# Fitting a Minibinder to a Bacterial NUDIX Domain

A surface that mixes charged and nonpolar groups poses a chemical problem: a binder must cover the nonpolar patches without stripping water from charges that it leaves unpaired. The site on this bacterial NUDIX domain-containing protein was such a surface, with prolines and aliphatic side chains set among arginines, lysines and glutamates.

Target sequence: MNAPTGPDDAVPAATVILLRDGATGLEVLMLRRNSALAFAGGAWVFPGGRVDPEDVDPDAPHDQLAAARNAAVREAAEEAAIDLDADGFVVLSRWCPPPEAPKRFDTWFFVAAAPASHEVTIDGGEIHDHAWIRPADALVRRDAGEIELIPPTWVTLHRLAGFTDVDAALADLAAAPVEEFVTRVGRKGDDGIRMIVWEPDVAYGSGDVDAPGPRHRLIMDAAGWAYERSS

Starting sequence of the 80-residue minibinder: LTEKERREAIRQYLKEQINVAEALLLIAVLGGGGQFAHHDDHDHDHDHDHDREDEIRIARLIERLRAEIAFLKALYDLYA

The two are predicted to dock like this:
């Protein structure tokens, strides 16, 4: 399996989704960051950050995936005081932002089981709070206006909402291809709803979301977001 | 133009301005900068200074766009 590639000028980053079996189903660790914007709810994210020079393995200096794994381990320790083993990570996806974004982070997403002892201690600086949340509950709360989720986080939670336990999730995700999301913004459709699109969506090159054809898109309807993928 | 036609023309103009601002906001968010903690690095390295400046610039852009959208939406509702 070949790792996805991203644009040359983007800053490499890594995010790790920690899974646990909660009382009512599979839960993921989410952190609430300080928002630069003054409004209720704040943004909820996974542990992660940019890849730093110290994350590069000196014995494999060109292995971007290995550096991203090390970055995810470091960030989980710094942000949540959780000690992870990079060898246990499942590679879920890579997210490449649109070229017109003024700052661009090319991000690897990893999934792992939370350690047996996983008391979270937040850093107190950039992280205000944490929660273990069922993915489907996070999506409902975003649609209700109670929390903010940015599109890569939302789509990842949507995928994880299909699982009920950690072992089944990890086995399925490890067997699945690593997905590459090279994001483009579609024009508003005739219904006035904004969409973002990925290959092989019919609107990927054109931006014309009303054209007939294959779908791979996030529909950002004010009434609730929806993810569509026609195989 | 009738009063109804005048109000609707203003609403259509505001709707287009909202659309443009929302597209710019989405593109800034899709860059992923709001998803990550800024490292608590000591400010001993000029490379880190440039990264911090970029992050502040993007956060200010997002804040400005959200404020602009809220203002335009309030005007749009005023012409209902």
């Amino acid at each position: 399996m070949n790792a996805p590639t991203g644009p040359d000028d983007a800053v490499p980053a890594a995010t790790v989704i920690l899974l646990r079996d909660g009382a009512t189903g599979l839960e993921v660790l989410m952190l609430r960051r300080n928002s630069a914007l003054a409004f209720a709810g704040g943004a909820w994210v996974f542990p992660g950050g940019r890849v730093d020079p110290e994350d590069v393995d000196p014995d494999a200096p060109h292995d971007q995936l290995a550096a991203a794994r090390n970055a995810a381990v470091r960030e989980a320790a710094e942000e949540a005081a959780i000690d992870l083993d990079a060898d246990g990570f499942v590679v879920l996806s890579r997210w490449c932002p649109p070229p017109e974004a003024p700052k661009r982070f090319d991000t690897w997403f990893f999934v792992a089981a939370a350690p047996a002892s996983h008391e979270v201690t937040i850093d107190g600086g950039e992280i205000h709070d944490h929660a273990w949340i069922r993915p489907a509950d996070a999506l409902v709360r975003r649609d209700a206006g109670e929390i903010e989720l940015i599109p890569p986080t939302w789509v990842t939670l949507h995928r994880l909402a299909g699982f009920t336990d950690v072992d089944a999730a990890l086995a399925d995700l490890a067997a699945a291809p690593v997905e590459e999301f090279v994001t483009r913004v579609g024009r508003k459709g005739d219904d006035g709803i904004r969409m973002i699109v990925w290959e092989p969506d019919v609107a990927y090159g054109s931006g014309d979301v009303d054209a007939p054809g294959p779908r791979h898109r996030l529909i950002m309807d004010a009434a609730g977001w929806a993810y569509e993928r026609s195989s | 133009l009738t009063e109804k036609e005048r109000r609707e023309a203003i609403r259509q103009y505001l709707k287009e301005q909202i659309n443009v601002a929302e597209a710019l906001l989405l593109i800034a968010v899709l860059g992923g900068g709001g998803q990550f903690a800024h490292h608590d690095d000591h400010d001993h390295d000029h490379d880190h200074d440039h990264d911090r400046e970029d992050e502040i610039r993007i956060a200010r852009l997002i804040e400005r766009l959200r404020a602009e959208i809220a203002f335009l939406k309030a005007l749009y509702d005023l012409y209902a």

All structures and outcomes described here were computed rather than measured, so however reasonable they seem, they remain predictions.

The binder met the target with two helices and the loop between them. Each step introduced one or more mutations into the parent, the best design up to that point, and only a variant that outranked the parent replaced it.

## The first helix and its surroundings

Step 1 combined N19Q, L26N and I62F, and the variant ranked far lower. In the parent, binder Leu26 lay against target Val185, Arg194, Ile196 and Met220, binder Asn19 hydrogen-bonded to Arg194, and binder Ile62 grazed target Leu37. The variant could not be placed reliably. A polar amide in the largely nonpolar surroundings of position 26 was a likely cause, although the mutations were not separated.

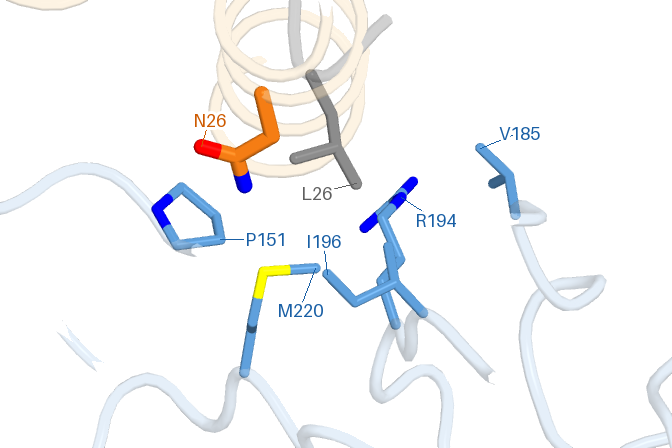
L26N, with the old side chain in gray, the new one in orange, and target Pro151, Val185, Arg194, Ile196 and Met220 in blue. In every panel, a dashed line is a polar contact in that particular model; a bond that most other predictions lack is treated as absent in the text.

With L30Q alone in step 2, the modelled interface deteriorated sharply. Binder Leu30 had nestled among target Pro98, Pro151, Thr183 and Ile196, whereas the glutamine variant had no dependable binding mode. Burying an amide costs hydrogen bonds to water, which these neighbours probably could not replace.

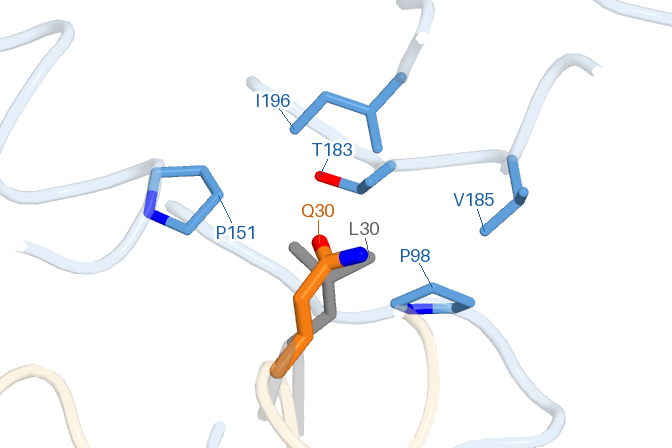
L30Q among target Pro98, Pro151, Thr183, Val185 and Ile196.

Step 3 introduced E22W, I62L and R66W, and ranked worse. Binder Glu22 on the first helix and Arg66 on the second had formed salt bridges with target Lys188 and Glu148, respectively. Trp22 instead leaned on target Arg194, and Trp66 on Phe39 and Glu148, while position 62 remained marginal. Aromatic packing apparently did not repay the lost charge pairs, though contacts also shifted elsewhere.

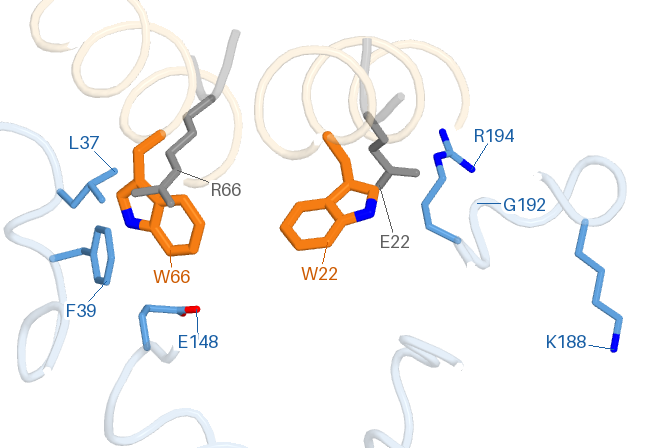
R66W and E22W with target Phe39, Glu148, Lys188 and Arg194.

E22M, A28E and A37K, in step 4, ranked far below the parent. Methionine could not keep the salt bridge to target Lys188, and long charged side chains replaced alanines that had rested against target Pro102 and Glu79. With no trustworthy model of the complex, the cause remained unresolved.

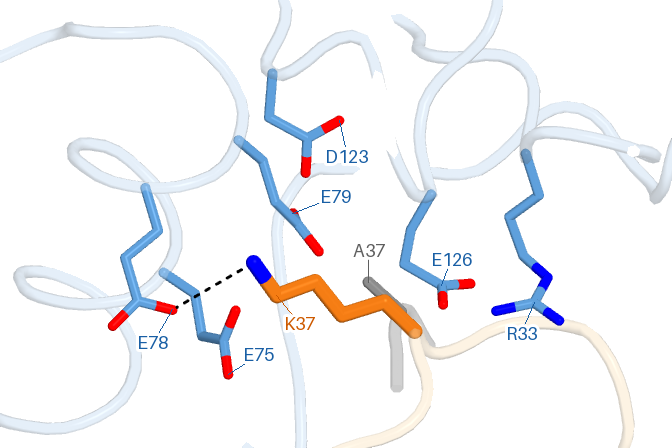
A37K near target Arg33, Glu75, Glu78, Glu79 and Glu126.

Step 5 made the single mutation V29I, and the modelled interface improved. Both side chains, near the end of the first helix, contacted target Ile150. Isoleucine kept valine's branched shape and added a carbon, which may have filled the space more snugly. This variant became the parent.

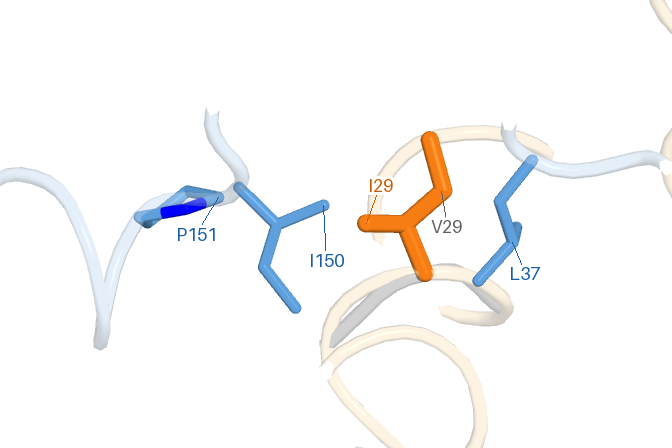
V29I beside target Leu37, Ile150 and Pro151.

## The region around target Lys188 and Arg194

In step 6, A23Y left the ranking essentially unchanged. Binder Ala23 had only brushed target Arg194, whereas tyrosine lay against Val185 and Arg194 and hydrogen-bonded to Glu100. The added contacts brought no evident benefit, perhaps because they merely repaid the cost of displacing water.

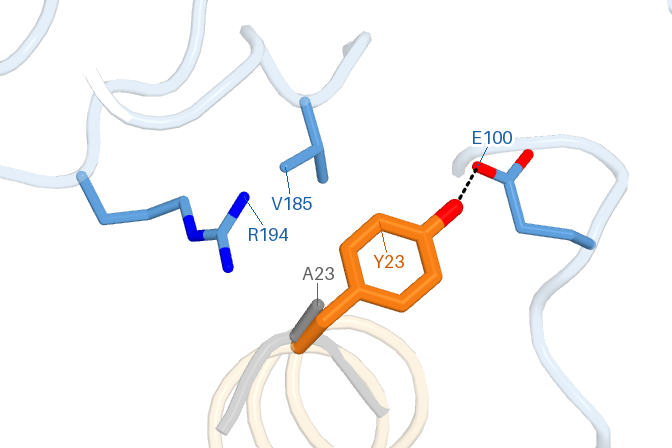
A23Y with target Glu100, Val185 and Arg194.

Step 7 joined N19D and R66E to the reversion I29V, and ranked level with the parent. Binder Asp19 kept a backbone hydrogen bond to target Arg194 and gained salt bridges to Lys188 and Arg194. Val29 touched target Phe39 and Ile150, while position 66 made little contact before or after. The new charge pairs may have offset the loss of isoleucine, but the parent retained Ile29.

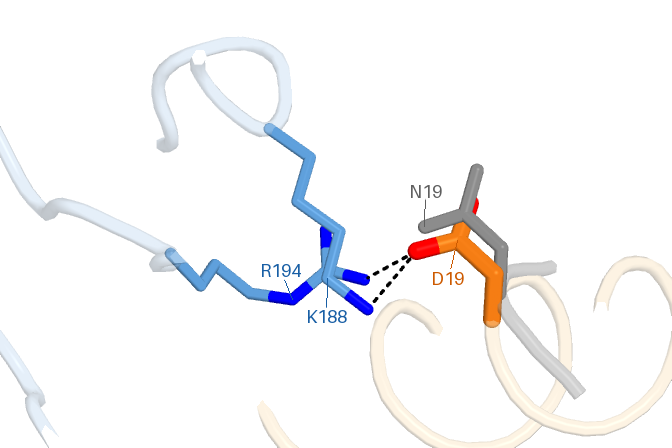
N19D beside target Lys188 and Arg194.

E22Q, A23K and L61M made no appreciable difference in step 8. At binder position 22, the salt bridge to target Lys188 became a hydrogen bond. Lys23 reached target Val185 and Arg194, and Met61 settled against Pro102, where their predecessors had made only glancing contact. A neutral polar partner for Lys188 thus seemed acceptable in this combination.

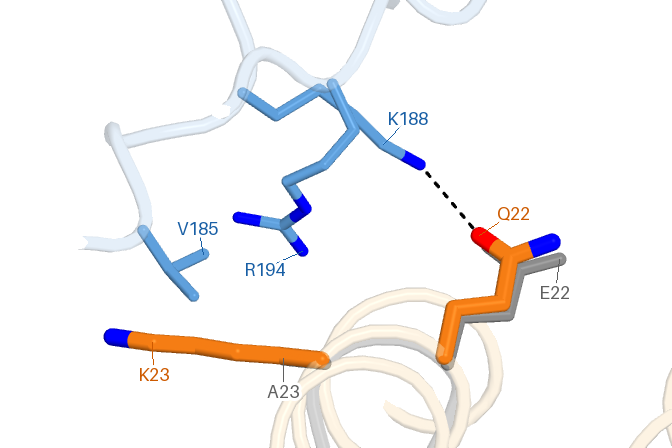
E22Q and A23K with target Val185, Lys188 and Arg194.

## The nonpolar face and the adjoining loop

Step 9 brought together E22R, L26F and L30M, and the design ranked far worse. Its position on the target was uncertain, so only the old contacts offered clues. Arginine put a positive charge where glutamate had paired with target Lys188, while a rigid ring and an unbranched chain replaced well-seated leucines. Repulsion, poor fit or both could have been responsible.

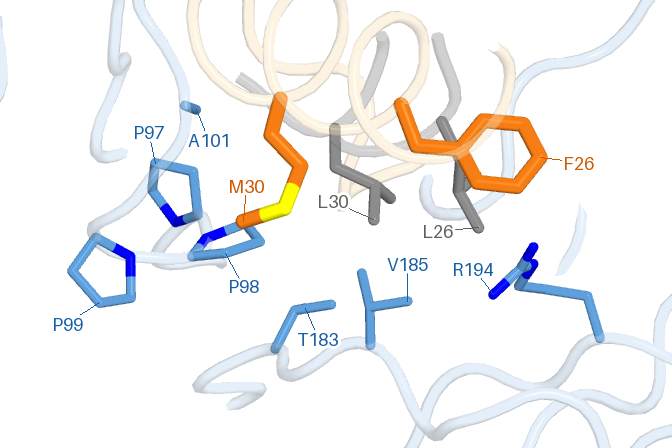
L26F and L30M, superimposed on the parent's pose, with target Pro98, Thr183, Val185 and Arg194.

The loop mutation Q35Y, in step 10, ranked about the same as the parent. Tyrosine preserved glutamine's hydrogen bond to target Thr107 and its contacts with Ile150 and Pro152, adding a hydrogen bond to the Phe105 backbone and packing against Thr107 and Phe109. Neighbouring binder Phe36 lost its contact with Thr107, so the ring may partly have traded one interaction for another.

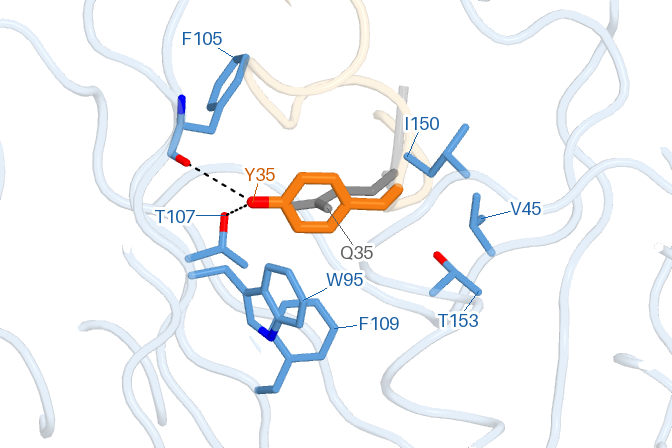
Q35Y among target Phe105, Thr107, Phe109 and Ile150.

Step 11 tested I29F, and the modelled interface deteriorated. The ring met target Phe39 instead of Ile150, and contacts gained elsewhere did not compensate. Together with step 5, this suggested that position 29 rewarded a modest increase in size that preserved the fit against Ile150.

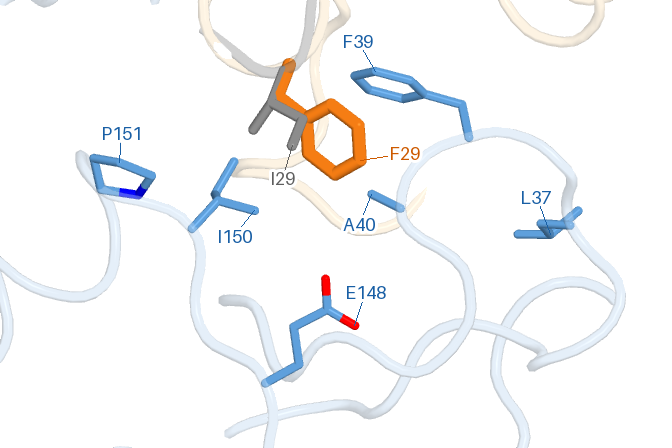
I29F with target Leu37, Phe39, Ile150 and Pro151.

In step 12, the combination of A23Y, I27L and G34V ranked higher. Binder Tyr23 lay across target Val185 and Arg194, and Leu27 contacted Pro98 and Glu100, where isoleucine had met Glu100 and Ala101. In the loop, Val34 kept glycine's backbone hydrogen bond to target Arg33 and added nonpolar contact with Ile150. Because A23Y alone had been neutral, the gain probably involved the other mutations, but neither was isolated. All three passed into the new parent.

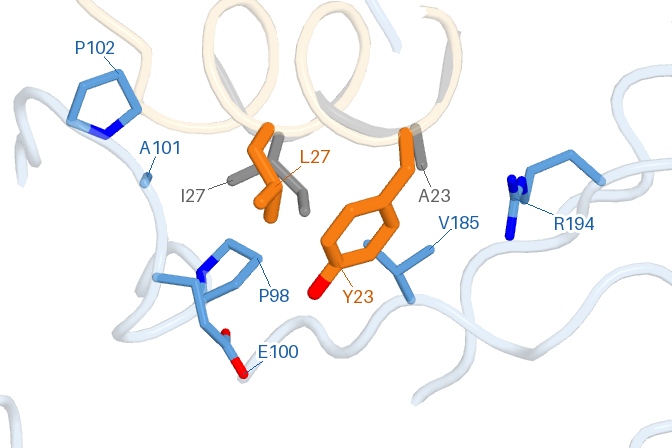
I27L and A23Y with target Pro98, Glu100, Ala101, Val185 and Arg194.

## The loop and the second helix

Step 13 comprised G33E, D51L and E63D, and the ranking held steady. Binder Glu33 rested on target Phe105, which glycine had scarcely reached. Leu51 stayed against target Arg50 but lacked aspartate's salt bridge. Position 63, previously without a stable partner, now touched target Ala38 and hydrogen-bonded to the Phe39 backbone. Gains and losses may have cancelled, and the mutations were not kept.

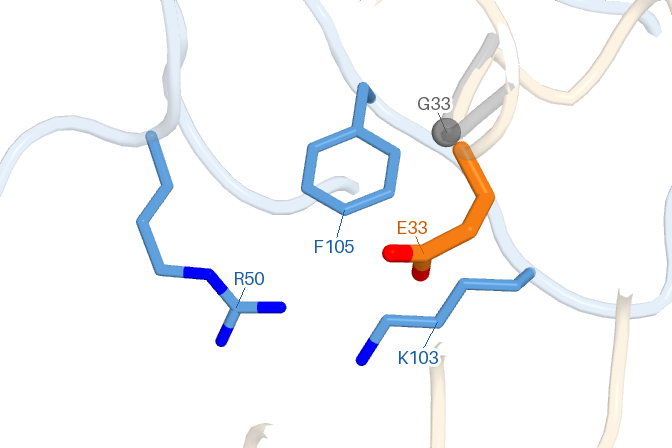
G33E near target Arg50, Lys103 and Phe105.

## Along the first helix

N19Y, in step 14, ranked neither better nor worse. Binder Asn19 had hydrogen-bonded to target Arg194; tyrosine made a backbone hydrogen bond to that residue and lay along both it and Lys188. The position appeared tolerant, perhaps because these long, flexible target side chains could accommodate either a polar group or a ring.

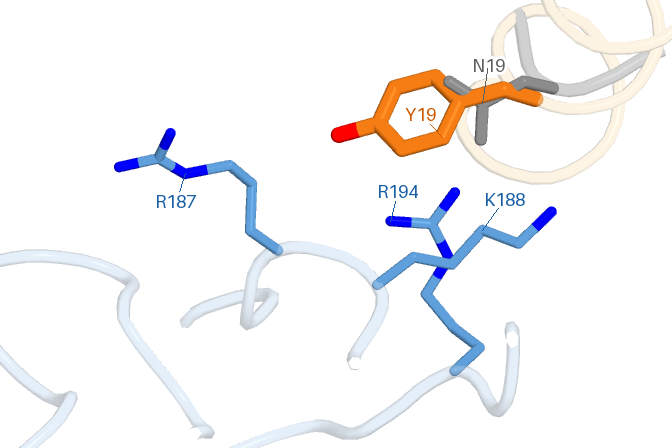
N19Y beside target Arg187, Lys188 and Arg194.

Step 15 introduced L30G, which ranked far lower. Leucine's packing among target Pro98, Pro151, Thr183 and Ile196 gave way to faint contact with Pro97 and Pro98. Glycine presumably left the pocket empty and may also have loosened the helix. As with glutamine in step 2, the result pointed to a need for nonpolar bulk.

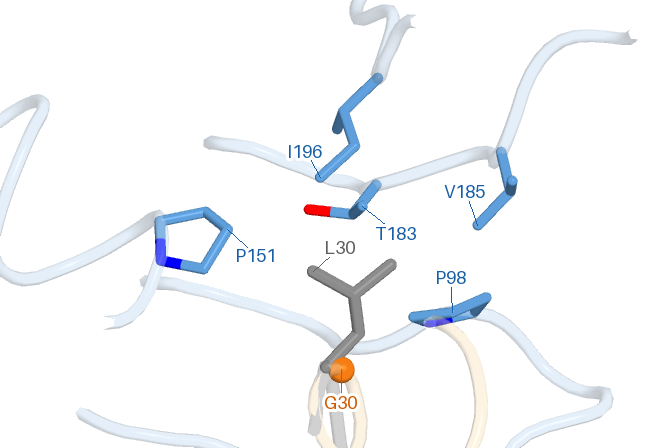
L30G among target Pro98, Pro151, Thr183, Val185 and Ile196.

## The interface as a whole

The best design came from step 12 and carried A23Y, I27L, V29I and G34V. It ranked far above the starting design, and its interface was predicted with confidence.

Final sequence: LTEKERREAIRQYLKEQINVAEYLLLLAILGGGVQFAHHDDHDHDHDHDHDREDEIRIARLIERLRAEIAFLKALYDLYA

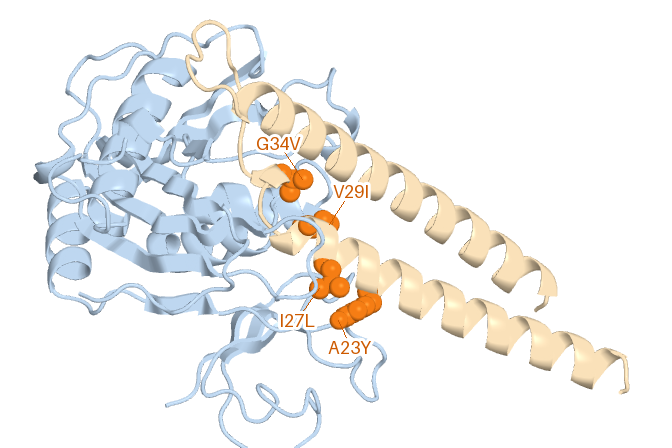
The final complex, with the target in pale blue, the binder in pale orange and the side chains that differ from the start as orange spheres.

The predictions favored a binder with closely fitting aliphatic side chains on its first helix. The clearest cases were leucine at position 30, among target Pro98, Pro151, Thr183 and Ile196, and isoleucine at position 29, against Ile150. Binder Leu26, Leu27 and the loop's Val34 extended this nonpolar surface, although their evidence came only from combined mutations. Binder Gly31, hydrogen-bonded to the backbone of target Phe105, also belonged to the interface, as did Phe36, Asp54 and Ile58, but none was varied.

Around this core, the favored designs offered target Lys188 an acidic or neutral polar partner at binder position 22, while positions 19, 23 and 35 accepted varied side chains without clear gain. The models argued against glutamine or glycine at position 30 and an aromatic ring at 29 and, less certainly, against replacing Leu26 or exchanging the salt bridges at 22 and 66 for bulky aromatic contacts.